Student: The target is the bacterial mannitol-specific phosphotransferase enzyme IIA component: MENIRIGLSSVSKEDAIRMAGQILVDSGYAGVEYIDAMLQREADLSTYIGNGTAIPHGVSEAKKAIIKTGICILQFPDGIDYGDEKVYLMIGIAGVGNEHLLILSNLAEILEDESKVLDLRTTTDIDFVYKQFTNQ

The starting binder is a nanobody: QVQLVESGGGMVQPGGSLRLSCAASGFDIILAHMSWVRRAPGKGPEWVSTIRGLRGSTNYADSVKGRFTISRDNAKNTLYLQMNSLKPEDTALYYCAAGSPSSRPSHWGQGTQVTVSS

Computed backbone of the complex, before any changes:
Amino acid sequence: MENIRIGLSSVSKEDAIRMAGQILVDSGYAGVEYIDAMLQREADLSTYIGNGTAIPHGVSEAKKAIIKTGICILQFPDGIDYGDEKVYLMIGIAGVGNEHLLILSNLAEILEDESKVLDLRTTTDIDFVYKQFTNQ
Amino acid sequence: QVQLVESGGGMVQPGGSLRLSCAASGFDIILAHMSWVRRAPGKGPEWVSTIRGLRGSTNYADSVKGRFTISRDNAKNTLYLQMNSLKPEDTALYYCAAGSPSSRPSHWGQGTQVTVSS
């Protein structure tokens, strides 16, 4: 629940990634150096995956900064600029070893469903968001 | 840092098969639009195939449909191109390319040479 932020005001892409990284750090999933790793990964090749969604995470060399596996979810109802695209749903990921691939596989069923993503980017119900990412 | 390293090229007779590999590092290929692009002697780049998205949807150029298969192993972070029924016109330097869904390929390997001798 603490890892979910809805109704966020639009900020720059980099500030949104810093917010996601800080939540991962504050929740005990990663050390503070993971935040810069997430920014570097986005600069190298964007983590935008389509359908108004991005999944910032650190470069492979930064996996040492990961303490335990976890995600955070940030909702920007008015969108944030990702070049020619807007991102409304940002999912920050800290995944130990192969666990990040499992996280990505589980997220695919949610994030490639346009109607589910529309509901997630427009809801004001934080429990609805929590249920989508814990029981689907 | 993003790196893409192709391998598996070589010389083969018409009708033969080859499998190209592209080892990726610095990102997870499941998140990228991964493409094969080839450059034949004296010609510009020609798009061959793309695999994209978390579900791995594929597209092919008409000239290779039914003969080439793009695939990936997300755990090994490796892209493949299985090339069957090779023809002399398939002779080219084959590049692995990566990009985000919102952009053209931004990262390229050095290429692997495929030569189909008649």
């Amino acid at each position: 629940m603490e890892n979910i932020r809805i109704g966020l005001s639009s900020v720059s892409k980099e500030d949104a990634i810093r917010m996601a990284g800080q939540i991962l750090v504050d929740s005990g999933y990663a050390g503070v150096e993971y935040i810069d790793a997430m920014l570097q990964r986005e600069a190298d090749l964007s983590t935008y995956i389509g359908n108004g969604t991005a999944i910032p995470h650190g470069v492979s060399e930064a996996k040492k900064a990961i303490i335990k596996t976890g995600i955070c979810i940030l909702q920007f109802p008015d969108g944030i600029d990702y070049g020619d695209e807007k991102v409304y749903l940002m999912i920050g990921i800290a995944g130990v070893g192969n666990e990040h691939l499992l996280i990505l596989s589980n997220l695919a069923e949610i994030l490639e469903d346009e109607s589910k993503v529309l509901d997630l980017r427009t809801t004001t119900d934080i429990d609805f968001v929590y249920k989508q990412f814990t029981n689907q | 840092q993003v790196q893409l390293v192709e391998s598996g090229g070589g010389m083969v007779q018409p009708g033969g098969s080859l499998r190209l590999s592209c080892a990726a590092s610095g990102f997870d290929i499941i998140l990228a639009h991964m493409s094969w692009v080839r450059r034949a002697p004296g010609k510009g780049p020609e798009w061959v195939s793309t695999i994209r998205g978390l579900r791995g949807s594929t597209n092919y150029a008409d000239s290779v449909k039914g003969r080439f298969t793009i695939s990936r192993d997300n755990a090994k972070n490796t892209l493949y191109l299985q090339m069957n029924s090779l023809k002399p016109e398939d002779t080219a330097l084959y590049y692995c390319a990566a990009g985000s869904p919102s952009s053209r390929p931004s990262h390229w390997g050095q290429g692997t040479q495929v030569t189909v001798s008649s």

Where do they meet?

Tutor: Numbering each chain sequentially, the binder's CDR1 lies against target Leu45, His100 and Leu104, its CDR2 against target Ala108 and Glu112, and its CDR3 against target Tyr48, Ile49 and Glu85. All structures and binding effects here are computed, so experiments might show something different. Each variant mutates the incumbent, the best binder so far.

Student: Does p.Leu54Tyr with p.Ser100Leu damage the interface?

Tutor: Yes, predicted binding suffers. In CDR2, Tyr54 rests on target Ala108 and Glu112 but loses leucine's backbone hydrogen bond to Glu112. In CDR3, Leu100 settles against target Leu45 and Ser46, while binder Pro101 leaves target Tyr48. Either mutation could be responsible.

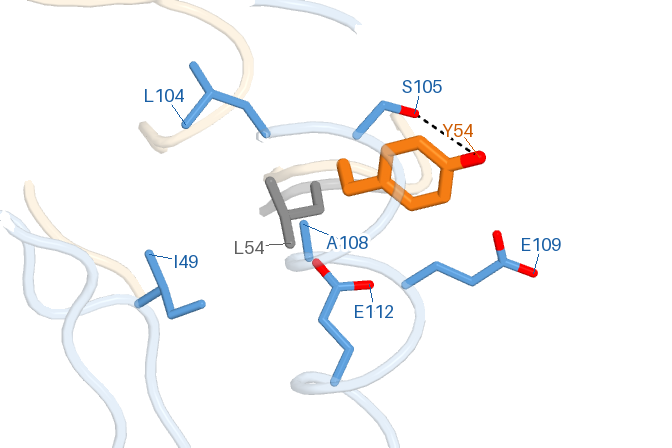
Binder p.Leu54Tyr near target Ala108 and Glu112, with the old side chain gray, the new one orange and target residues blue. In every panel, a dashed line is a polar contact in that particular model; only those that persist from model to model count as bonds in the text.

Student: Is p.Arg55Asn with p.Ser102Asn affinity-enhancing, affinity-reducing or neutral?

Tutor: Neutral, as modelled, so the incumbent stays. Asn55 in CDR2 touches target Glu112 without arginine's salt bridge. Asn102 in CDR3 loses target Tyr48 and only grazes Glu85. Those contacts appear dispensable here.

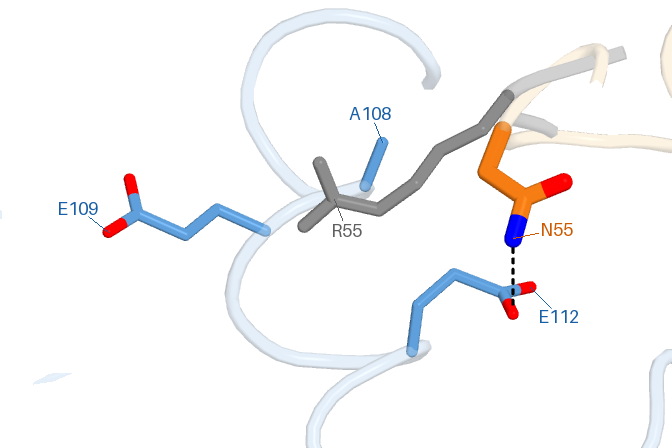
Binder p.Arg55Asn beside target Ala108, Glu109 and Glu112.

Student: True or false: p.Gly26Asp with p.Arg55Tyr would outperform the incumbent.

Tutor: False, they are predicted to tie. Asp26 in CDR1 gains a hydrogen bond to target Ser60. Binder Tyr55 trades the salt bridge for hydrogen bonds to target Asn51 and the Leu111 backbone. Gains and losses may cancel, and neither mutation is kept.

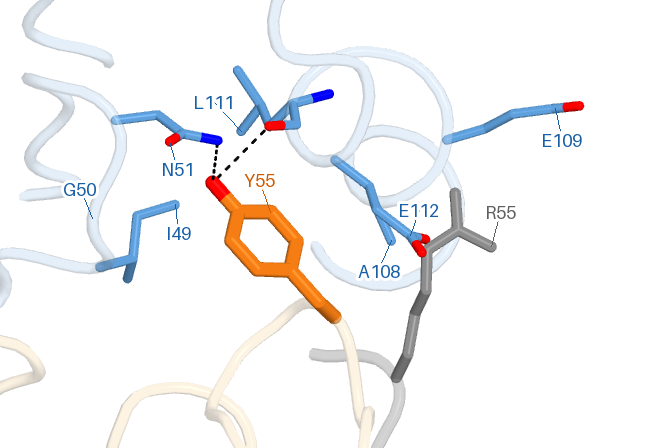
Binder p.Arg55Tyr with target Asn51, Leu111 and Glu112.

Student: Can p.Gly26Lys out-bind the incumbent?

Tutor: No, it ties in the predictions and is set aside. Glycine only brushes target Arg41 and Val59, whereas lysine forms a salt bridge with target Glu61. Surface charge pairs often yield little because water competes for them, which may apply here.

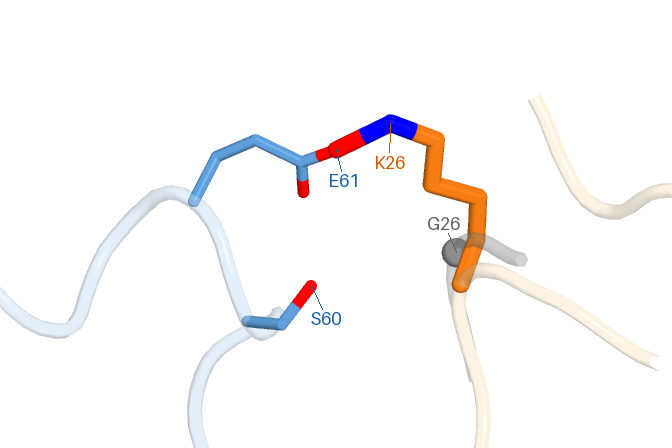
Binder p.Gly26Lys near target Ser60 and Glu61.

Student: Is p.Leu54Gln with p.Arg55Ser a tighter or looser binder than the incumbent?

Tutor: Looser, by prediction. No reliable binding arrangement emerges, so the new contacts are unknown. Removing both leucine's hydrophobic contact with target Ala108 and arginine's salt bridge to target Glu112 may leave CDR2 poorly anchored.

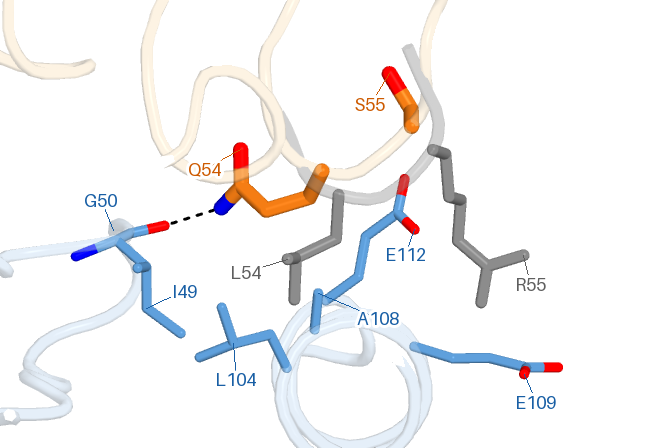
Binder p.Leu54Gln and p.Arg55Ser with target Ile49, Ala108 and Glu112.

Student: Is p.Arg55Gly an improvement?

Tutor: No, predicted binding is on par, and arginine stays. The salt bridge disappears, but glycine's backbone hydrogen-bonds to target Glu112, and binder Leu54 gains target Ile49. Again, this design seems able to manage without the charge.

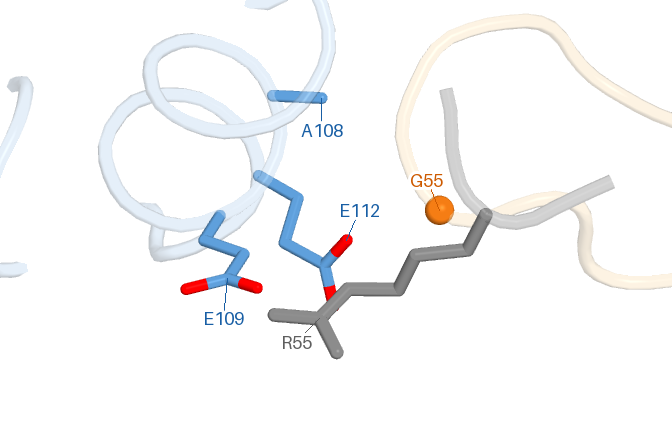
Binder p.Arg55Gly beside target Glu109 and Glu112.

Student: Would p.Pro101Ala harm the interface?

Tutor: No, it is predicted to benefit binding and becomes the incumbent. Alanine keeps proline's contacts with target Tyr48 and Ile49, while binder Leu54 gains packing against target Ile49 and Glu112. Removing the ring frees the backbone and supplies an amide hydrogen, which may help CDR3 fit this target loop.

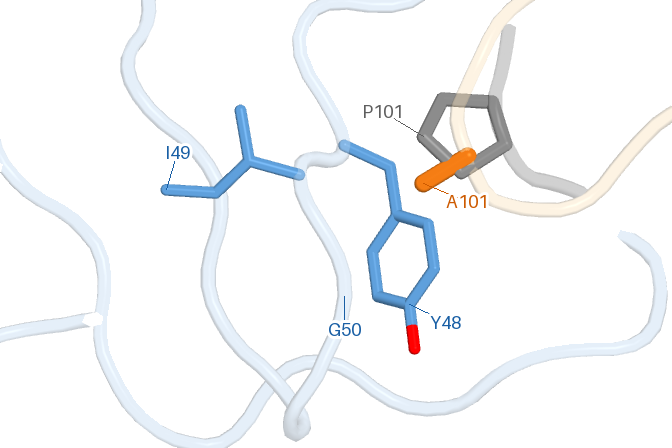
Binder p.Pro101Ala against target Tyr48, Ile49 and Gly50.

Student: How would you classify the effect of p.Ala101Ile on affinity?

Tutor: Affinity-reducing, as computed. Isoleucine keeps target Ile49 but loses Tyr48, and binder framework residue Val2 leaves target Asp44. The branched side chain is probably too bulky here.

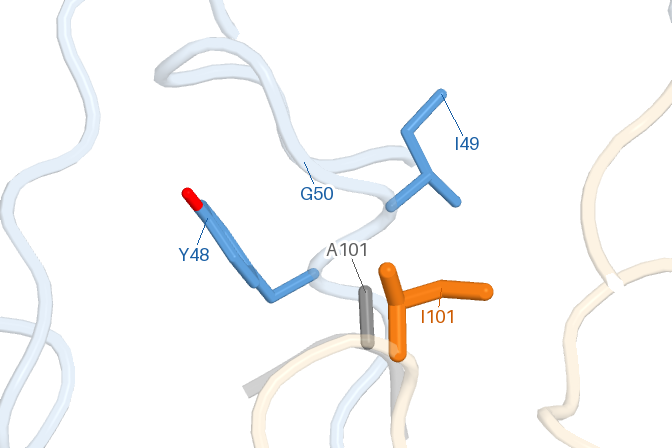
Binder p.Ala101Ile with target Tyr48 and Ile49.

Student: True or false: p.Phe27Ala would beat the incumbent.

Tutor: False, a tie is expected, so phenylalanine remains. Its ring in CDR1 lies against target Leu45, which alanine hardly reaches. Binder Val2 picks up that contact, and binder Val2 and His107 gain hydrogen bonds to target Asp44, perhaps compensating.

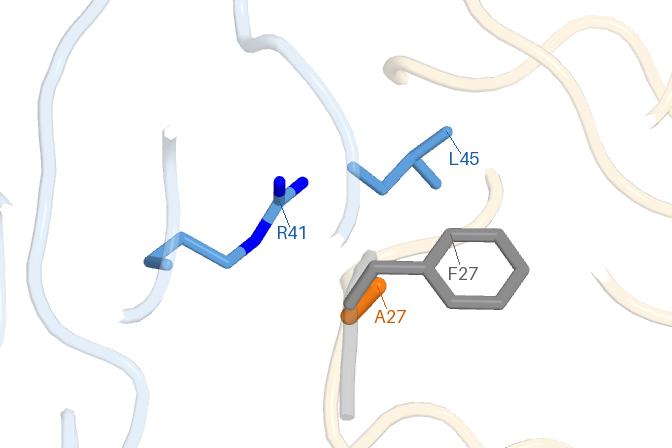
Binder p.Phe27Ala near target Arg41 and Leu45.

Student: Can p.Ile29Val with p.Ser103Thr bind better than the incumbent?

Tutor: No, the modelled result is a tie, and neither is kept. These conservative mutations in CDR1 and CDR3 affect positions with no lasting target contact before or after.

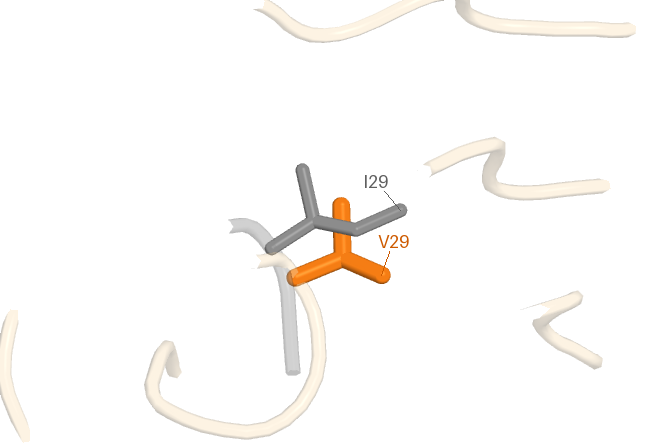
Binder p.Ile29Val, with no target residue close enough to draw.

Student: Does p.Ala101Asn make binding tighter or looser?

Tutor: Looser, the predictions say. Alanine's contacts with target Tyr48 and Ile49 vanish, and asparagine finds no stable replacement. A larger, polar amide seems poorly suited to this hydrophobic spot.

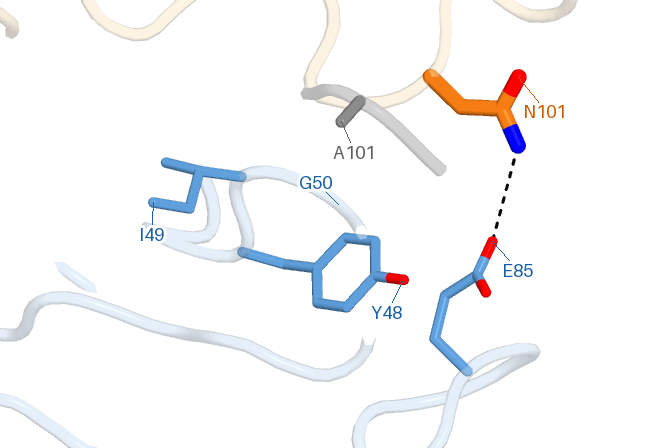
Binder p.Ala101Asn with target Tyr48, Ile49 and Glu85.

Student: Does p.Asp28Gln with p.Ser102Tyr improve on the incumbent?

Tutor: No, it is a predicted step backward. Asp28 in CDR1 hydrogen-bonds to target His57 and His100 and touches Leu104, whereas glutamine only skims target Arg41 and Leu101. Binder Tyr102 keeps target Tyr48 and exchanges Glu85 for Ile49 and Gly50. The lost histidine bonds are a plausible cause, though tyrosine's bulk could also matter.

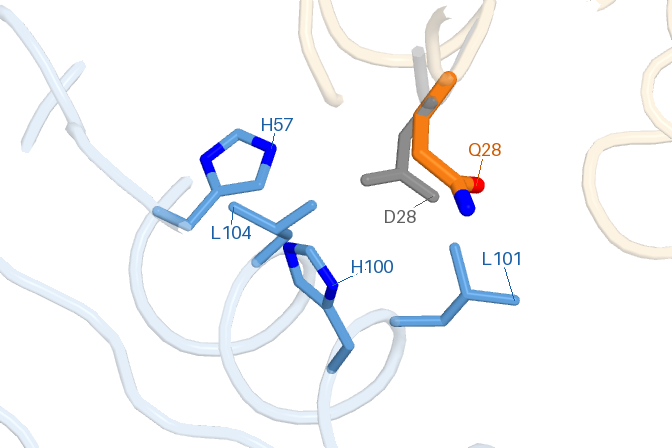
Binder p.Asp28Gln among target His57, His100, Leu101 and Leu104.

Student: Can you tell me whether p.Leu31Ser with p.Gly99Ala damages the interface?

Tutor: No damage is predicted: binding benefits, and both mutations join the incumbent. In CDR1, leucine's packing against target Ile55 and Leu104 gives way to a serine hydrogen bond with target Arg41. Binder Leu54 now reaches target Leu104 and regains its backbone bond to Glu112. Ala99 in CDR3, like glycine, only grazes target Leu45, but it might stiffen the loop, so the credit cannot be assigned.

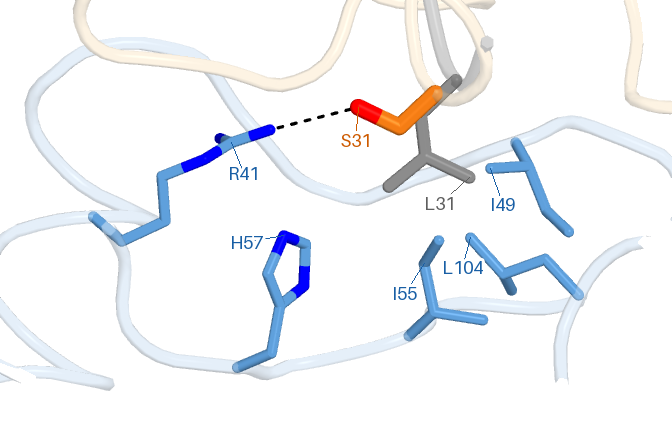
Binder p.Leu31Ser with target Arg41, Ile55 and Leu104.

Student: Classify p.Ser31Val with p.Ala101Pro: enhancing, reducing or neutral?

Tutor: Predicted to be affinity-reducing. Valine touches target Ile55 but has no hydroxyl to bond with target Arg41. Proline still meets target Tyr48 and Ile49, yet restores the backbone constraint. Binder Arg55 also loses a hydrogen bond to the target Glu109 backbone. Both mutations may contribute.

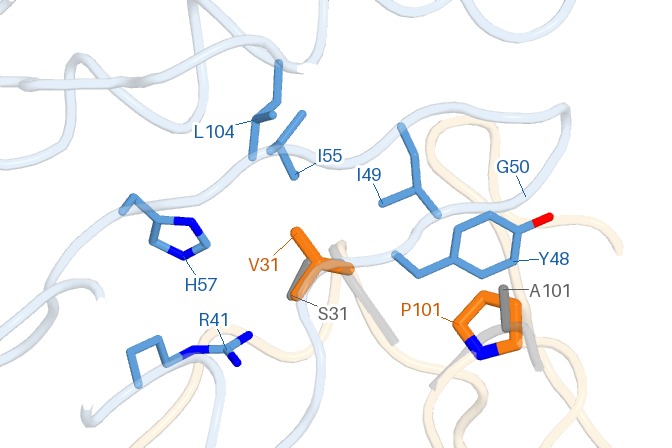
Binder p.Ser31Val and p.Ala101Pro with target Arg41, Tyr48, Ile49 and Ile55.

Student: True or false: p.Gly26Tyr with p.Leu54His would outperform the incumbent.

Tutor: False, it is expected to underperform. Binder Tyr26 makes only glancing contacts, as glycine does. Binder Leu54 nestles among target Ile49, Leu104, Ala108, Leu111 and Glu112, of which histidine retains just Ile49 and Ala108. This largely hydrophobic patch seems to prefer leucine, although the pairing leaves that uncertain.

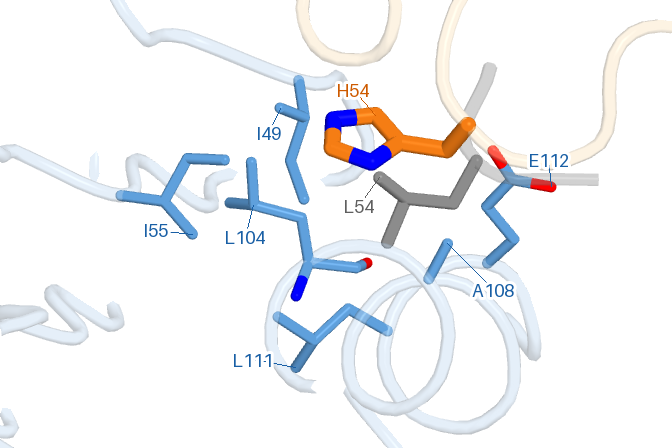
Binder p.Leu54His among target Ile49, Leu104, Ala108 and Leu111.

Student: Can p.Gly53Asn with p.Ser102Gly out-bind the incumbent?

Tutor: Yes, by prediction it can, and both are carried forward. In CDR2, Asn53 adds a side chain that hydrogen-bonds to the target Ile49 backbone. Binder Gly102 gives up target Tyr48 and most contact with Glu85, while binder Leu54 loses target Leu104, Leu111 and its bond to Glu112. The new hydrogen bond, glycine's flexibility or both may outweigh those losses.

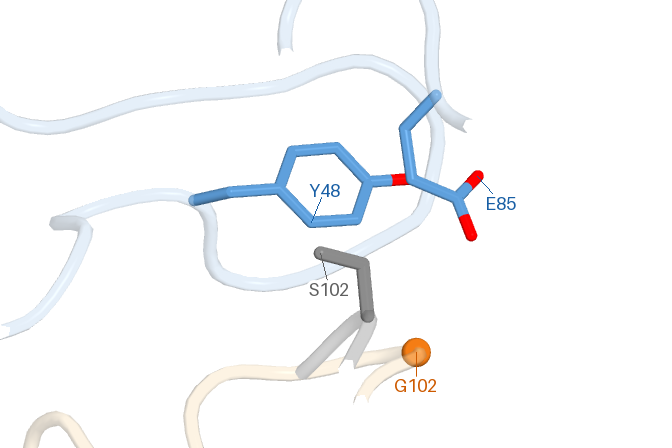
Binder p.Ser102Gly near target Tyr48 and Glu85.

Student: Relative to the incumbent, is p.Arg55Tyr with p.Ala99Val tighter or looser?

Tutor: Far looser, as modelled. Tyrosine still touches target Glu112 but loses arginine's salt bridge and backbone bond there, along with target Glu109. Binder Val99 has no persistent target contact, and binder Asp28 loses packing against target His100 and Leu101. Since an earlier variant tolerates Tyr55, valine may be distorting CDR3, but the contacts do not settle the cause.

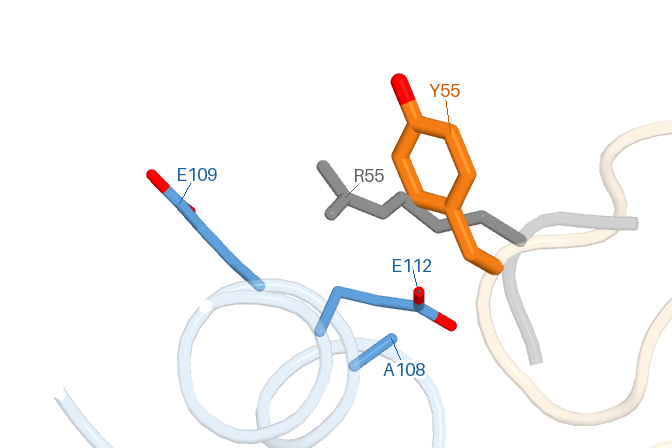
Binder p.Arg55Tyr beside target Ala108, Glu109 and Glu112.

Student: Which design is best overall?

Tutor: The one carrying p.Leu31Ser, p.Gly53Asn, p.Gly99Ala, p.Pro101Ala and p.Ser102Gly. It is predicted to bind far better than the start, with a confidently modelled interface: QVQLVESGGGMVQPGGSLRLSCAASGFDIISAHMSWVRRAPGKGPEWVSTIRNLRGSTNYADSVKGRFTISRDNAKNTLYLQMNSLKPEDTALYYCAAASAGSRPSHWGQGTQVTVSS

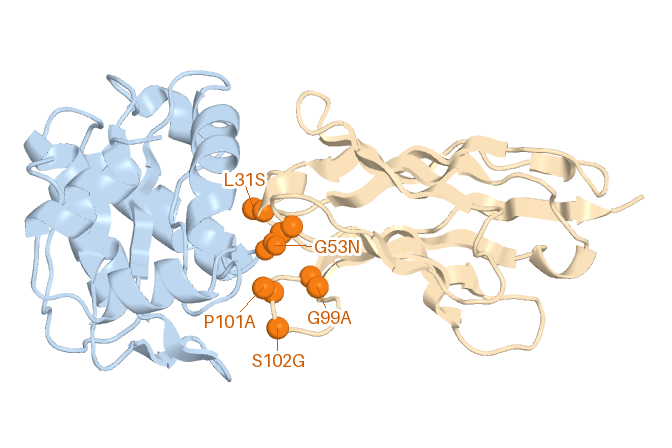
The final complex, with the target pale blue, the binder pale orange and side chains that differ from the start as orange spheres.

Student: What does this target want from a binder?

Tutor: The predictions favor a close fit to the target loop at Tyr48 and Ile49. The clearest preference is a small alanine at binder position 101, which touches both and forms a backbone-to-backbone hydrogen bond with Tyr48. Proline, isoleucine and asparagine all fare worse.

With less certainty, because the mutations come in pairs, they favor an aliphatic binder Leu54 against target Ile49 and Ala108, plus short hydrogen-bonding side chains: binder Asp28 for target His100, Ser31 for target Arg41, and Asn53 for the target Ile49 backbone. Small residues appear to suit binder positions 99 and 102.

Binder Arg55 pairs with target Glu112 but is replaceable in the starting design, and added contacts at binder position 26 bring no predicted gain. The predictions argue against aromatic or polar replacements at binder position 54, glutamine at 28, and branched side chains at 99 or 101.